Designing a minibinder against a VapC family toxin

The target is a type II toxin-antitoxin system VapC family toxin from the Terrabacteria group: MRACVAGSGFAELADELVAPPLMWSESRSTLHRLAVARKLSHALALAAHERLLSAPVAARSPRRLGTEAWQIADECGWGRTYDAEYLALARLLGCRLVTVDGRLRRGADRLGLVVTPAEL

The starting binder has 67 residues: MNKQVIVFLYSMLESIANFLADPGSDEFDEISLEDLKALRKIFRAILGEPEEFEKIFDELIERIEEQ

Structure prediction before any mutation:
Amino acid sequence: MRACVAGSGFAELADELVAPPLMWSESRSTLHRLAVARKLSHALALAAHERLLSAPVAARSPRRLGTEAWQIADECGWGRTYDAEYLALARLLGCRLVTVDGRLRRGADRLGLVVTPAEL
Amino acid sequence: MNKQVIVFLYSMLESIANFLADPGSDEFDEISLEDLKALRKIFRAILGEPEEFEKIFDELIERIEEQ
Repeated sequence: MRACVAGSGFAELADELVAPPLMWSESRSTLHRLAVARKLSHALALAAHERLLSAPVAARSPRRLGTEAWQIADECGWGRTYDAEYLALARLLGCRLVTVDGRLRRGADRLGLVVTPAEL
Repeated sequence: MNKQVIVFLYSMLESIANFLADPGSDEFDEISLEDLKALRKIFRAILGEPEEFEKIFDELIERIEEQ
């Protein structure tokens, strides 16, 4: 099977990957924690972090990101704003958040911003 | 025309790690085979093809195909 790199299979989903800066911080912290807990080998976690640093994902932080995330967390009844930052970016940029995370999809379904890859 | 997609990577990493620690977990019970394969493509685009991650996806796909 051909890897989804440089616009092969993945290009059918999107021309550009974007994320709020929080994505890097959360992913770094998660990778490190998983290595400490020995759920991932330290070597794998370190390699994944290096790839994260060079991943073809553009960081976007529009001026209204924090305010929008606050509003979304209120709309969804969430106690934390972390997931709301991803949705806020989607709403401000006029794009969709693609995920297979069932908890996020159910929690944010009312916003109409979250799709699975199949729904694109 | 450019189409932008928001990346929600940390949840995918957590789910994969929970599956490694407990393959009987329900981390992927709700995912379709089509969506799992698409998730793999997103994962590859962001993190590449480390052997350990590729083995995890092979096992997950095999599990779903056996249901």

At the site, a binder strand pairs with the target's strand around Glu16 and Val18. The binder's first helix runs past target Glu26, Leu31, Asp83 and Asp101, its second lies by target Phe10 and Pro117, and its third reaches target Leu44. All structures and outcomes here are computed predictions, not experimental measurements. Each candidate adds binder mutations to the baseline, the best design so far.

1. Should we worry that Ala45Gly might wreck binding? Result: No, predicted binding is about the same. Binder Ala45, in the second helix, rests against target Phe10, while glycine only grazes Phe10 and Pro56. The alanine's methyl group seems dispensable, and the baseline stays.

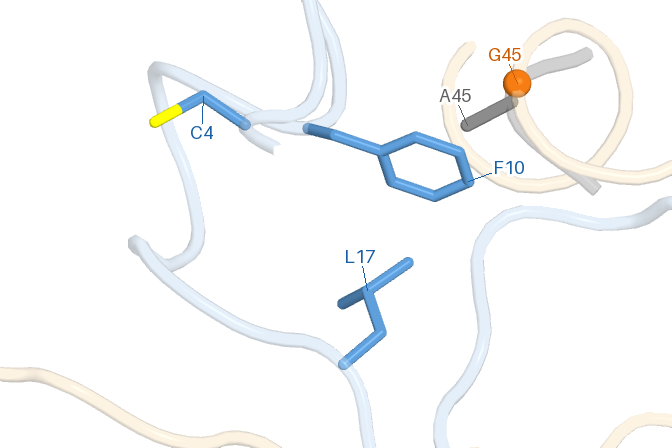
Ala45Gly is shown near target Cys4, Phe10 and Leu17, with the old residue gray, the new one orange and the target's residues blue. Throughout, dashed lines are the polar contacts of just the one model drawn; the text counts only contacts that most of the models share.

2. Is Leu13His + Glu52Asp predicted to improve on the baseline? Result: No, it is a step backward. In the baseline, binder Leu13 meets target Ser27 and Leu31, and binder Glu52 meets target Leu44. The candidate cannot be placed reliably. Polar histidine may suit the Leu31 surface poorly, but the shorter aspartate could also contribute.

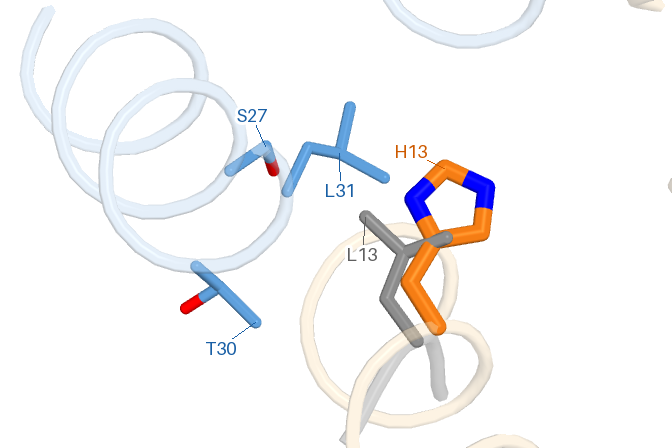
Leu13His is shown with target Ser27, Thr30 and Leu31.

3. Is Lys41Tyr + Leu47Asp predicted to bind more strongly? Result: No, it appears to bind far more weakly. Both positions lie in the binder's second helix, where Lys41 skims target Phe10 and Leu47 skims target Ala48, Arg51 and Leu52. No dependable pose emerges, and such light original contacts do not explain so large a drop.

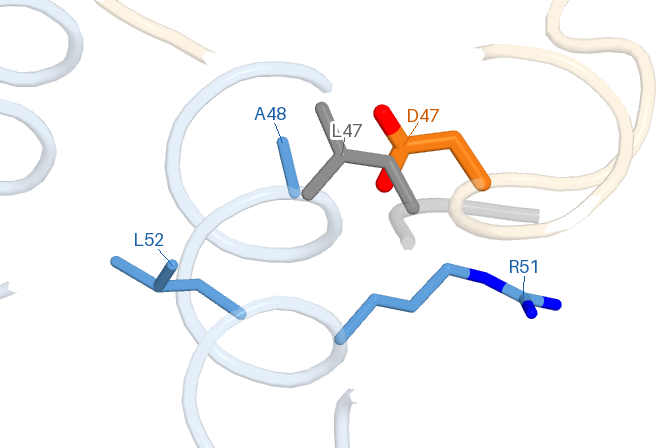
Leu47Asp is shown with target Ala48, Arg51 and Leu52.

4. Could Ala45Ile cost the binder some of its grip? Result: No, the predicted grip stays about as before. Isoleucine keeps the contact with target Phe10 and also reaches target Pro56. With glycine, alanine and isoleucine all comparable, side-chain size appears to matter little here. Ala45 stays.

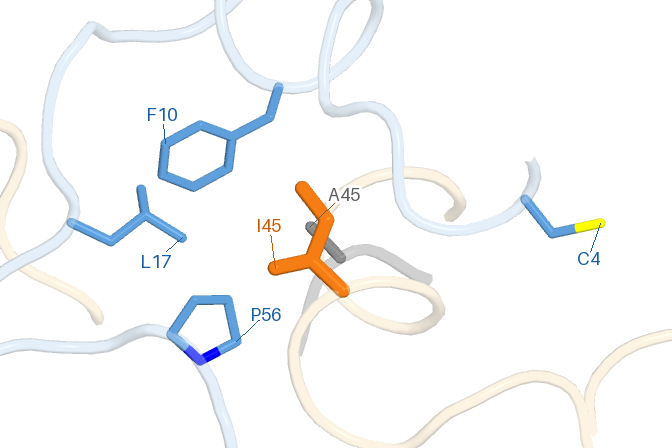
Ala45Ile is shown with target Phe10, Leu17 and Pro56.

5. How should Ile6Leu + Leu13Glu rank against the baseline? Result: Below it in predicted binding. Ile6, on the binder's strand, fills a hydrophobic pocket that includes target Val18, Tyr86, Leu89 and Leu97. The candidate's pose is uncertain. Leucine lacks the beta branching that favors strands, and glutamate brings charge toward target Leu31, so either could be responsible.

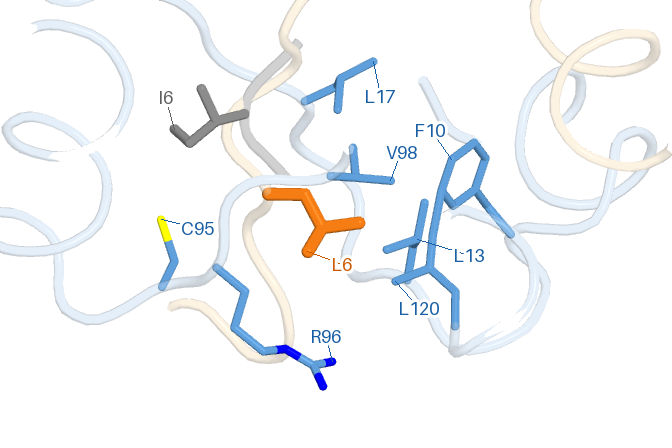
Ile6Leu is shown with target residues including Leu17, Cys95, Arg96 and Val98.

6. Will the target be bound less tightly after Asn18Gln? Result: No, about equally tightly in the model. Asn18, in the binder's first helix, hydrogen-bonds to target Lys39, whereas the longer glutamine finds no lasting partner. New contacts, from binder Glu14 to target Thr30 and binder Leu20 to target Lys39, may compensate. The baseline stays.

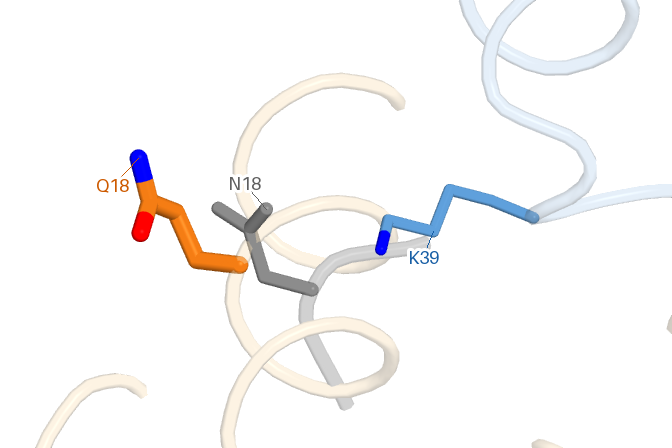
Asn18Gln is shown with target Lys39.

7. Is there reason to fear that Glu30Ala harms binding? Result: No, it is predicted to leave binding much the same. Binder Glu30, in a loop, forms a salt bridge with target Arg106 that alanine cannot make. Salt bridges exposed to water often contribute little, which may be the case here. Glu30 is retained.

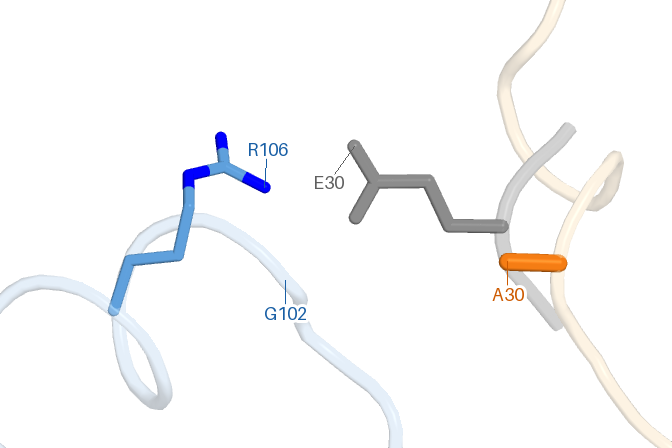
Glu30Ala is shown with target Gly102 and Arg106.

8. Would Lys41Trp be an improvement on the baseline? Result: No, the two are predicted to be roughly equal. Tryptophan settles against target Phe10, which lysine only brushed, and binder Ala38 now meets that ring too. The baseline stays, but tolerance of an aromatic here hints that Leu47Asp was the costlier mutation in candidate 3.

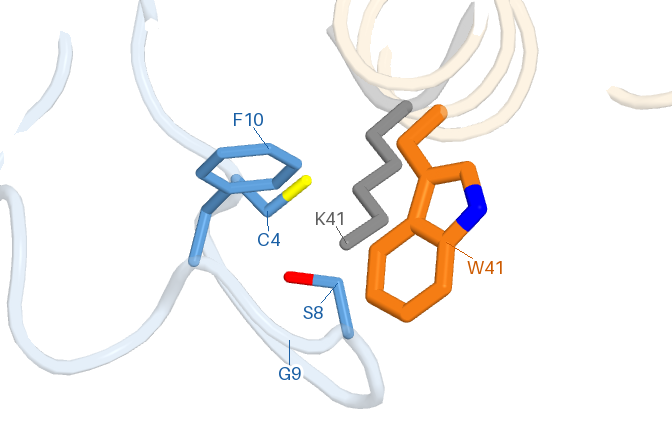
Lys41Trp is shown with target Ser8, Gly9 and Phe10.

9. Does the model expect Phe53Ser to bind more strongly? Result: No, more weakly. Phe53, in the binder's third helix, lies against target Leu44, and with serine the complex has no trustworthy arrangement. Swapping a large nonpolar ring for a small polar group probably removes useful hydrophobic cover, and may also unsettle the binder's fold.

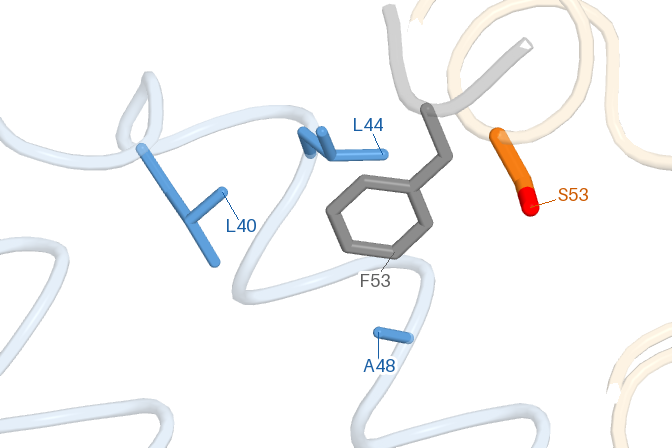
Phe53Ser is shown with target Leu40, Leu44 and Ala48.

10. Might Leu13Ile loosen the binder's hold? Result: No, the predicted hold tightens. Like leucine, isoleucine contacts target Ser27 and Leu31, but it adds Thr30, while binder Ala17 gains target Leu40. A differently branched side chain that remains hydrophobic seems to seat the first helix better. This becomes the baseline.

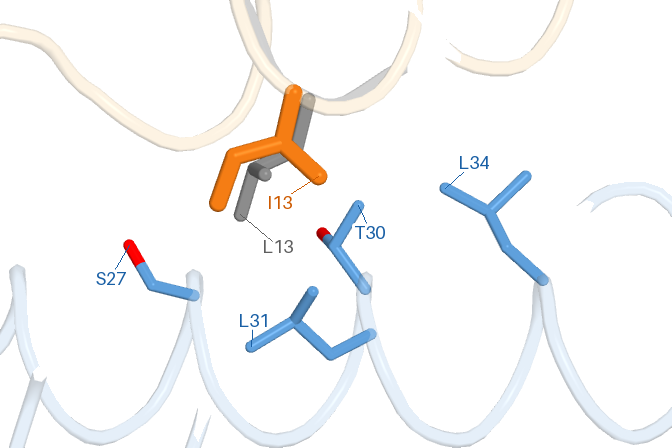
Leu13Ile is shown with target Ser27, Thr30, Leu31 and Leu34.

11. Where does Phe8Asp + Ile46Val rank against the baseline? Result: Below it, by prediction. Binder Phe8, just past the strand, nestles among target residues including Asp83, Tyr86, Asp101 and Leu104. Aspartate keeps only Tyr86 and sits near the like-charged Asp101, which loses its hydrogen bond to binder Ser11. Valine at binder position 46 keeps target Ala55 but gives up Leu17 and Val57. Repulsion and lost packing are both plausible causes.

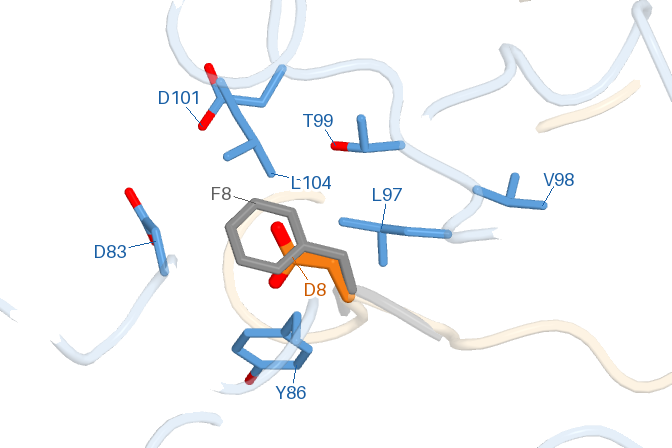
Phe8Asp is shown with target residues including Asp83, Tyr86, Asp101 and Leu104.

12. Will the target be held less tightly after Ile6Val + Tyr10Lys? Result: No, far more tightly, as modelled. Binder Val6 keeps the strand's backbone hydrogen bonds and most of the pocket, giving up side-chain contact with target Cys95 and Arg96. Binder Tyr10 touched target Glu26 and hydrogen-bonded to target Asp83; lysine forms salt bridges with both. Matching these acidic residues is an appealing explanation, though neither mutation is tested alone. Both enter the baseline.

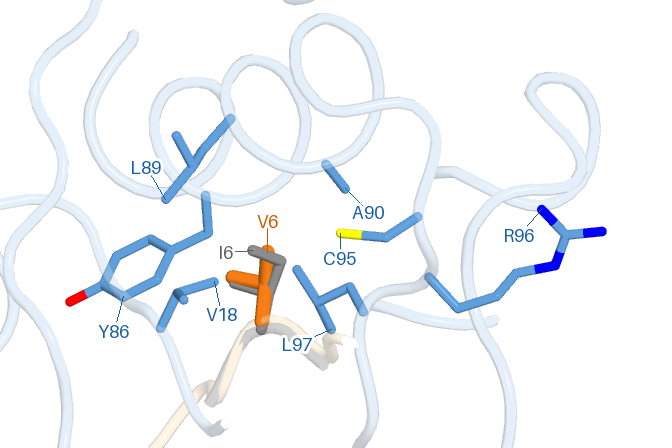
Ile6Val is shown with target residues including Val18, Tyr86, Leu89 and Leu97.

13. Should we be concerned that Asn2Lys + Pro50Leu might spoil binding? Result: No, it is predicted to enhance it. Near the binder's N-terminus, Asn2 made a backbone hydrogen bond with target Asp15; lysine lies along Asp15 and forms a salt bridge with target Glu16. In the loop after the binder's second helix, Pro50 met only target Leu44, while leucine also reaches Ala47, Ala48 and Arg51. Charge pairing and wider packing may both help, and the pair is carried forward.

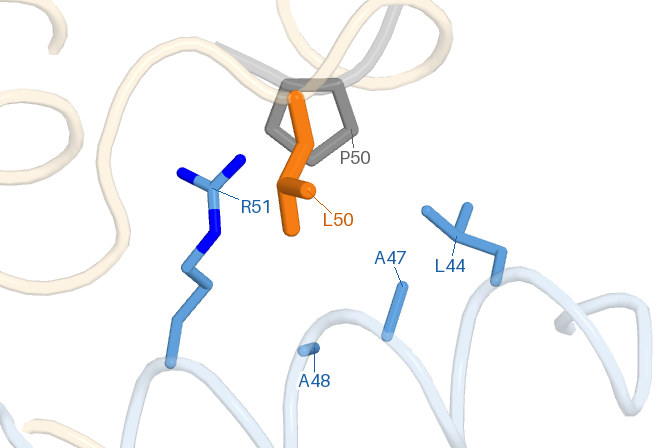
Pro50Leu is shown with target Leu44, Ala47, Ala48 and Arg51.

14. Is Lys3Gln + Met12Leu predicted to be an advance on the baseline? Result: No, a step backward. Binder Gln3 keeps the backbone bonds to target Asp15 and Glu16 but loses lysine's contact with target Ala14. Binder Met12 only brushed target Val98, and leucine makes no persistent contact. Binder Val7 also leaves target Val57. These small losses do not single out a cause.

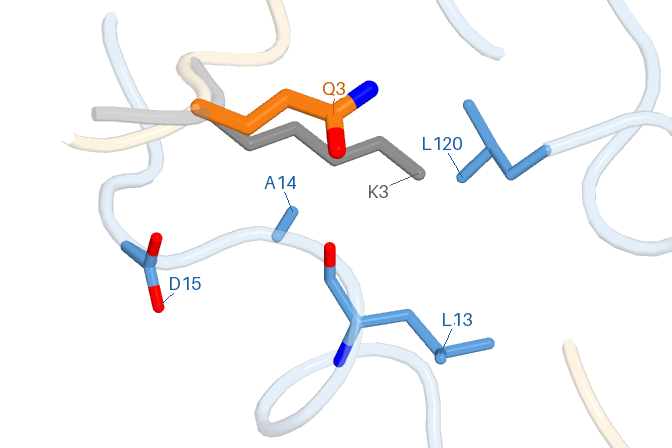
Lys3Gln is shown with target Leu13, Ala14, Asp15 and Leu120.

15. Is Ala17Trp + Leu50Glu expected to bind more strongly? Result: No, it appears comparable. Binder Trp17 keeps alanine's contacts with target Leu34 and Leu40 and adds a hydrogen bond to the backbone of target Lys39. Binder Glu50 gives up leucine's packing and merely grazes target Leu44 and Ala47. A gain may be offsetting a loss, and the baseline stays.

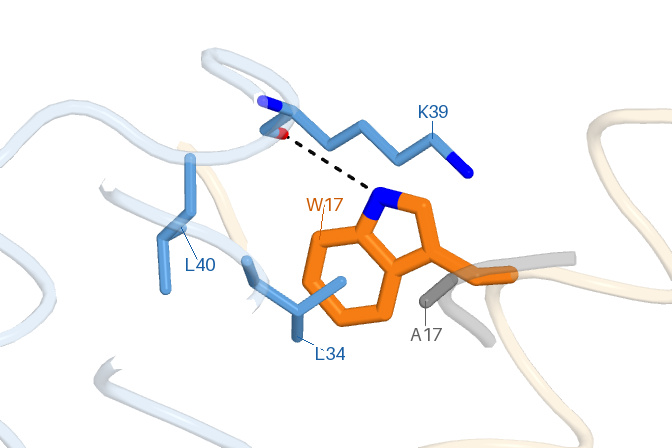
Ala17Trp is shown with target Leu34, Lys39 and Leu40, with the old binder laid onto the new pose.

16. Could Val7Ser + Ile46Lys weaken the binder's grip? Result: Yes, the predicted grip loosens greatly. Binder Val7, on the strand, and binder Ile46, in the second helix, both press against target Leu17 and Val57. The candidate has no reliable placement. Putting polar and charged groups on this shared hydrophobic patch is the likely problem, though their separate effects are unknown.

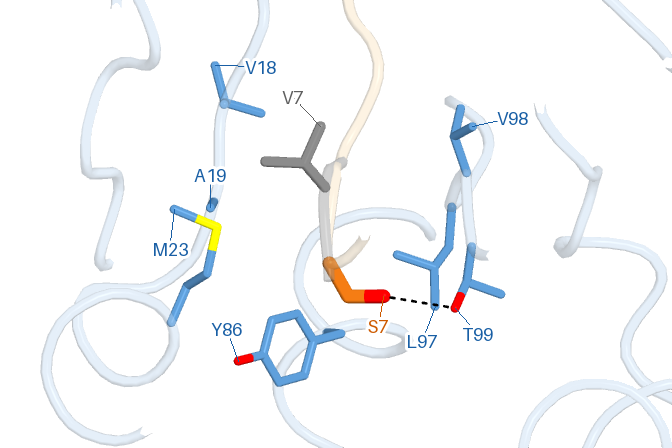
Val7Ser is shown with target residues including Val18, Ala19 and Met23.

17. How should Leu47Thr be ranked against the baseline? Result: Below it in predicted binding. Binder Leu47 now lies against target Arg51 and Leu52, with a backbone hydrogen bond to Arg51. Threonine hardly reaches Arg51, and binder Ile46 trades target Leu17 for Ala55. A longer nonpolar side chain seems preferred, consistent with the drop in the candidate carrying Leu47Asp.

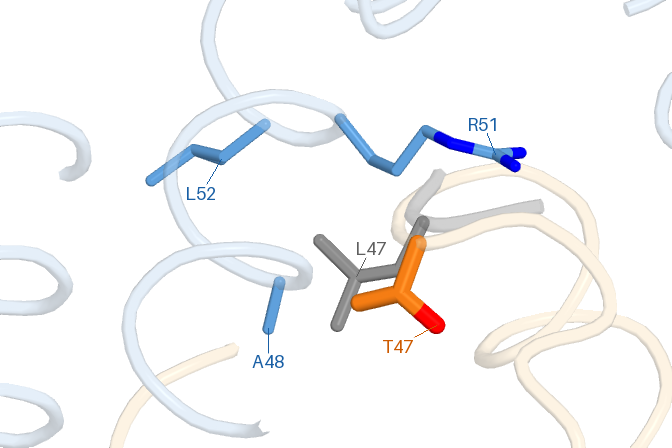
Leu47Thr is shown with target Ala48, Arg51 and Leu52.

The best design is candidate 13, which carries Asn2Lys + Ile6Val + Tyr10Lys + Leu13Ile + Pro50Leu. It is predicted to bind far better than the start, with a confidently modelled interface.

Its sequence is: MKKQVVVFLKSMIESIANFLADPGSDEFDEISLEDLKALRKIFRAILGELEEFEKIFDELIERIEEQ

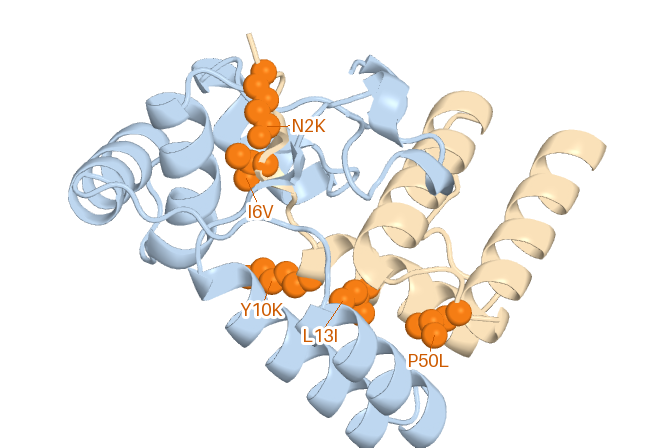
The whole final complex is shown with the target pale blue, the binder pale orange and the side chains that differ from the start as orange spheres.

The predictions favor a binder strand paired with the target's, with Val6 in the pocket by target Tyr86 and Leu89, and Val7 joining binder Ile46 over target Leu17 and Val57. They favor an aromatic at binder position 8, isoleucine at 13 against target Leu31, and large nonpolar residues at 47, 50 and 53 along the target helix from Leu44 to Leu52. Lysines at binder positions 2 and 10 complement target Glu16, Glu26 and Asp83. Only the preferences at 13, 47 and 53 rest on single mutations; the others are inferred from pairs.

Binder positions 18, 30, 41 and 45 tolerate the single mutations tried, without predicted gain. The predictions argue against an acidic side chain beside target Asp101, and against polar or charged replacements at binder positions 7, 13, 46, 47 and 53.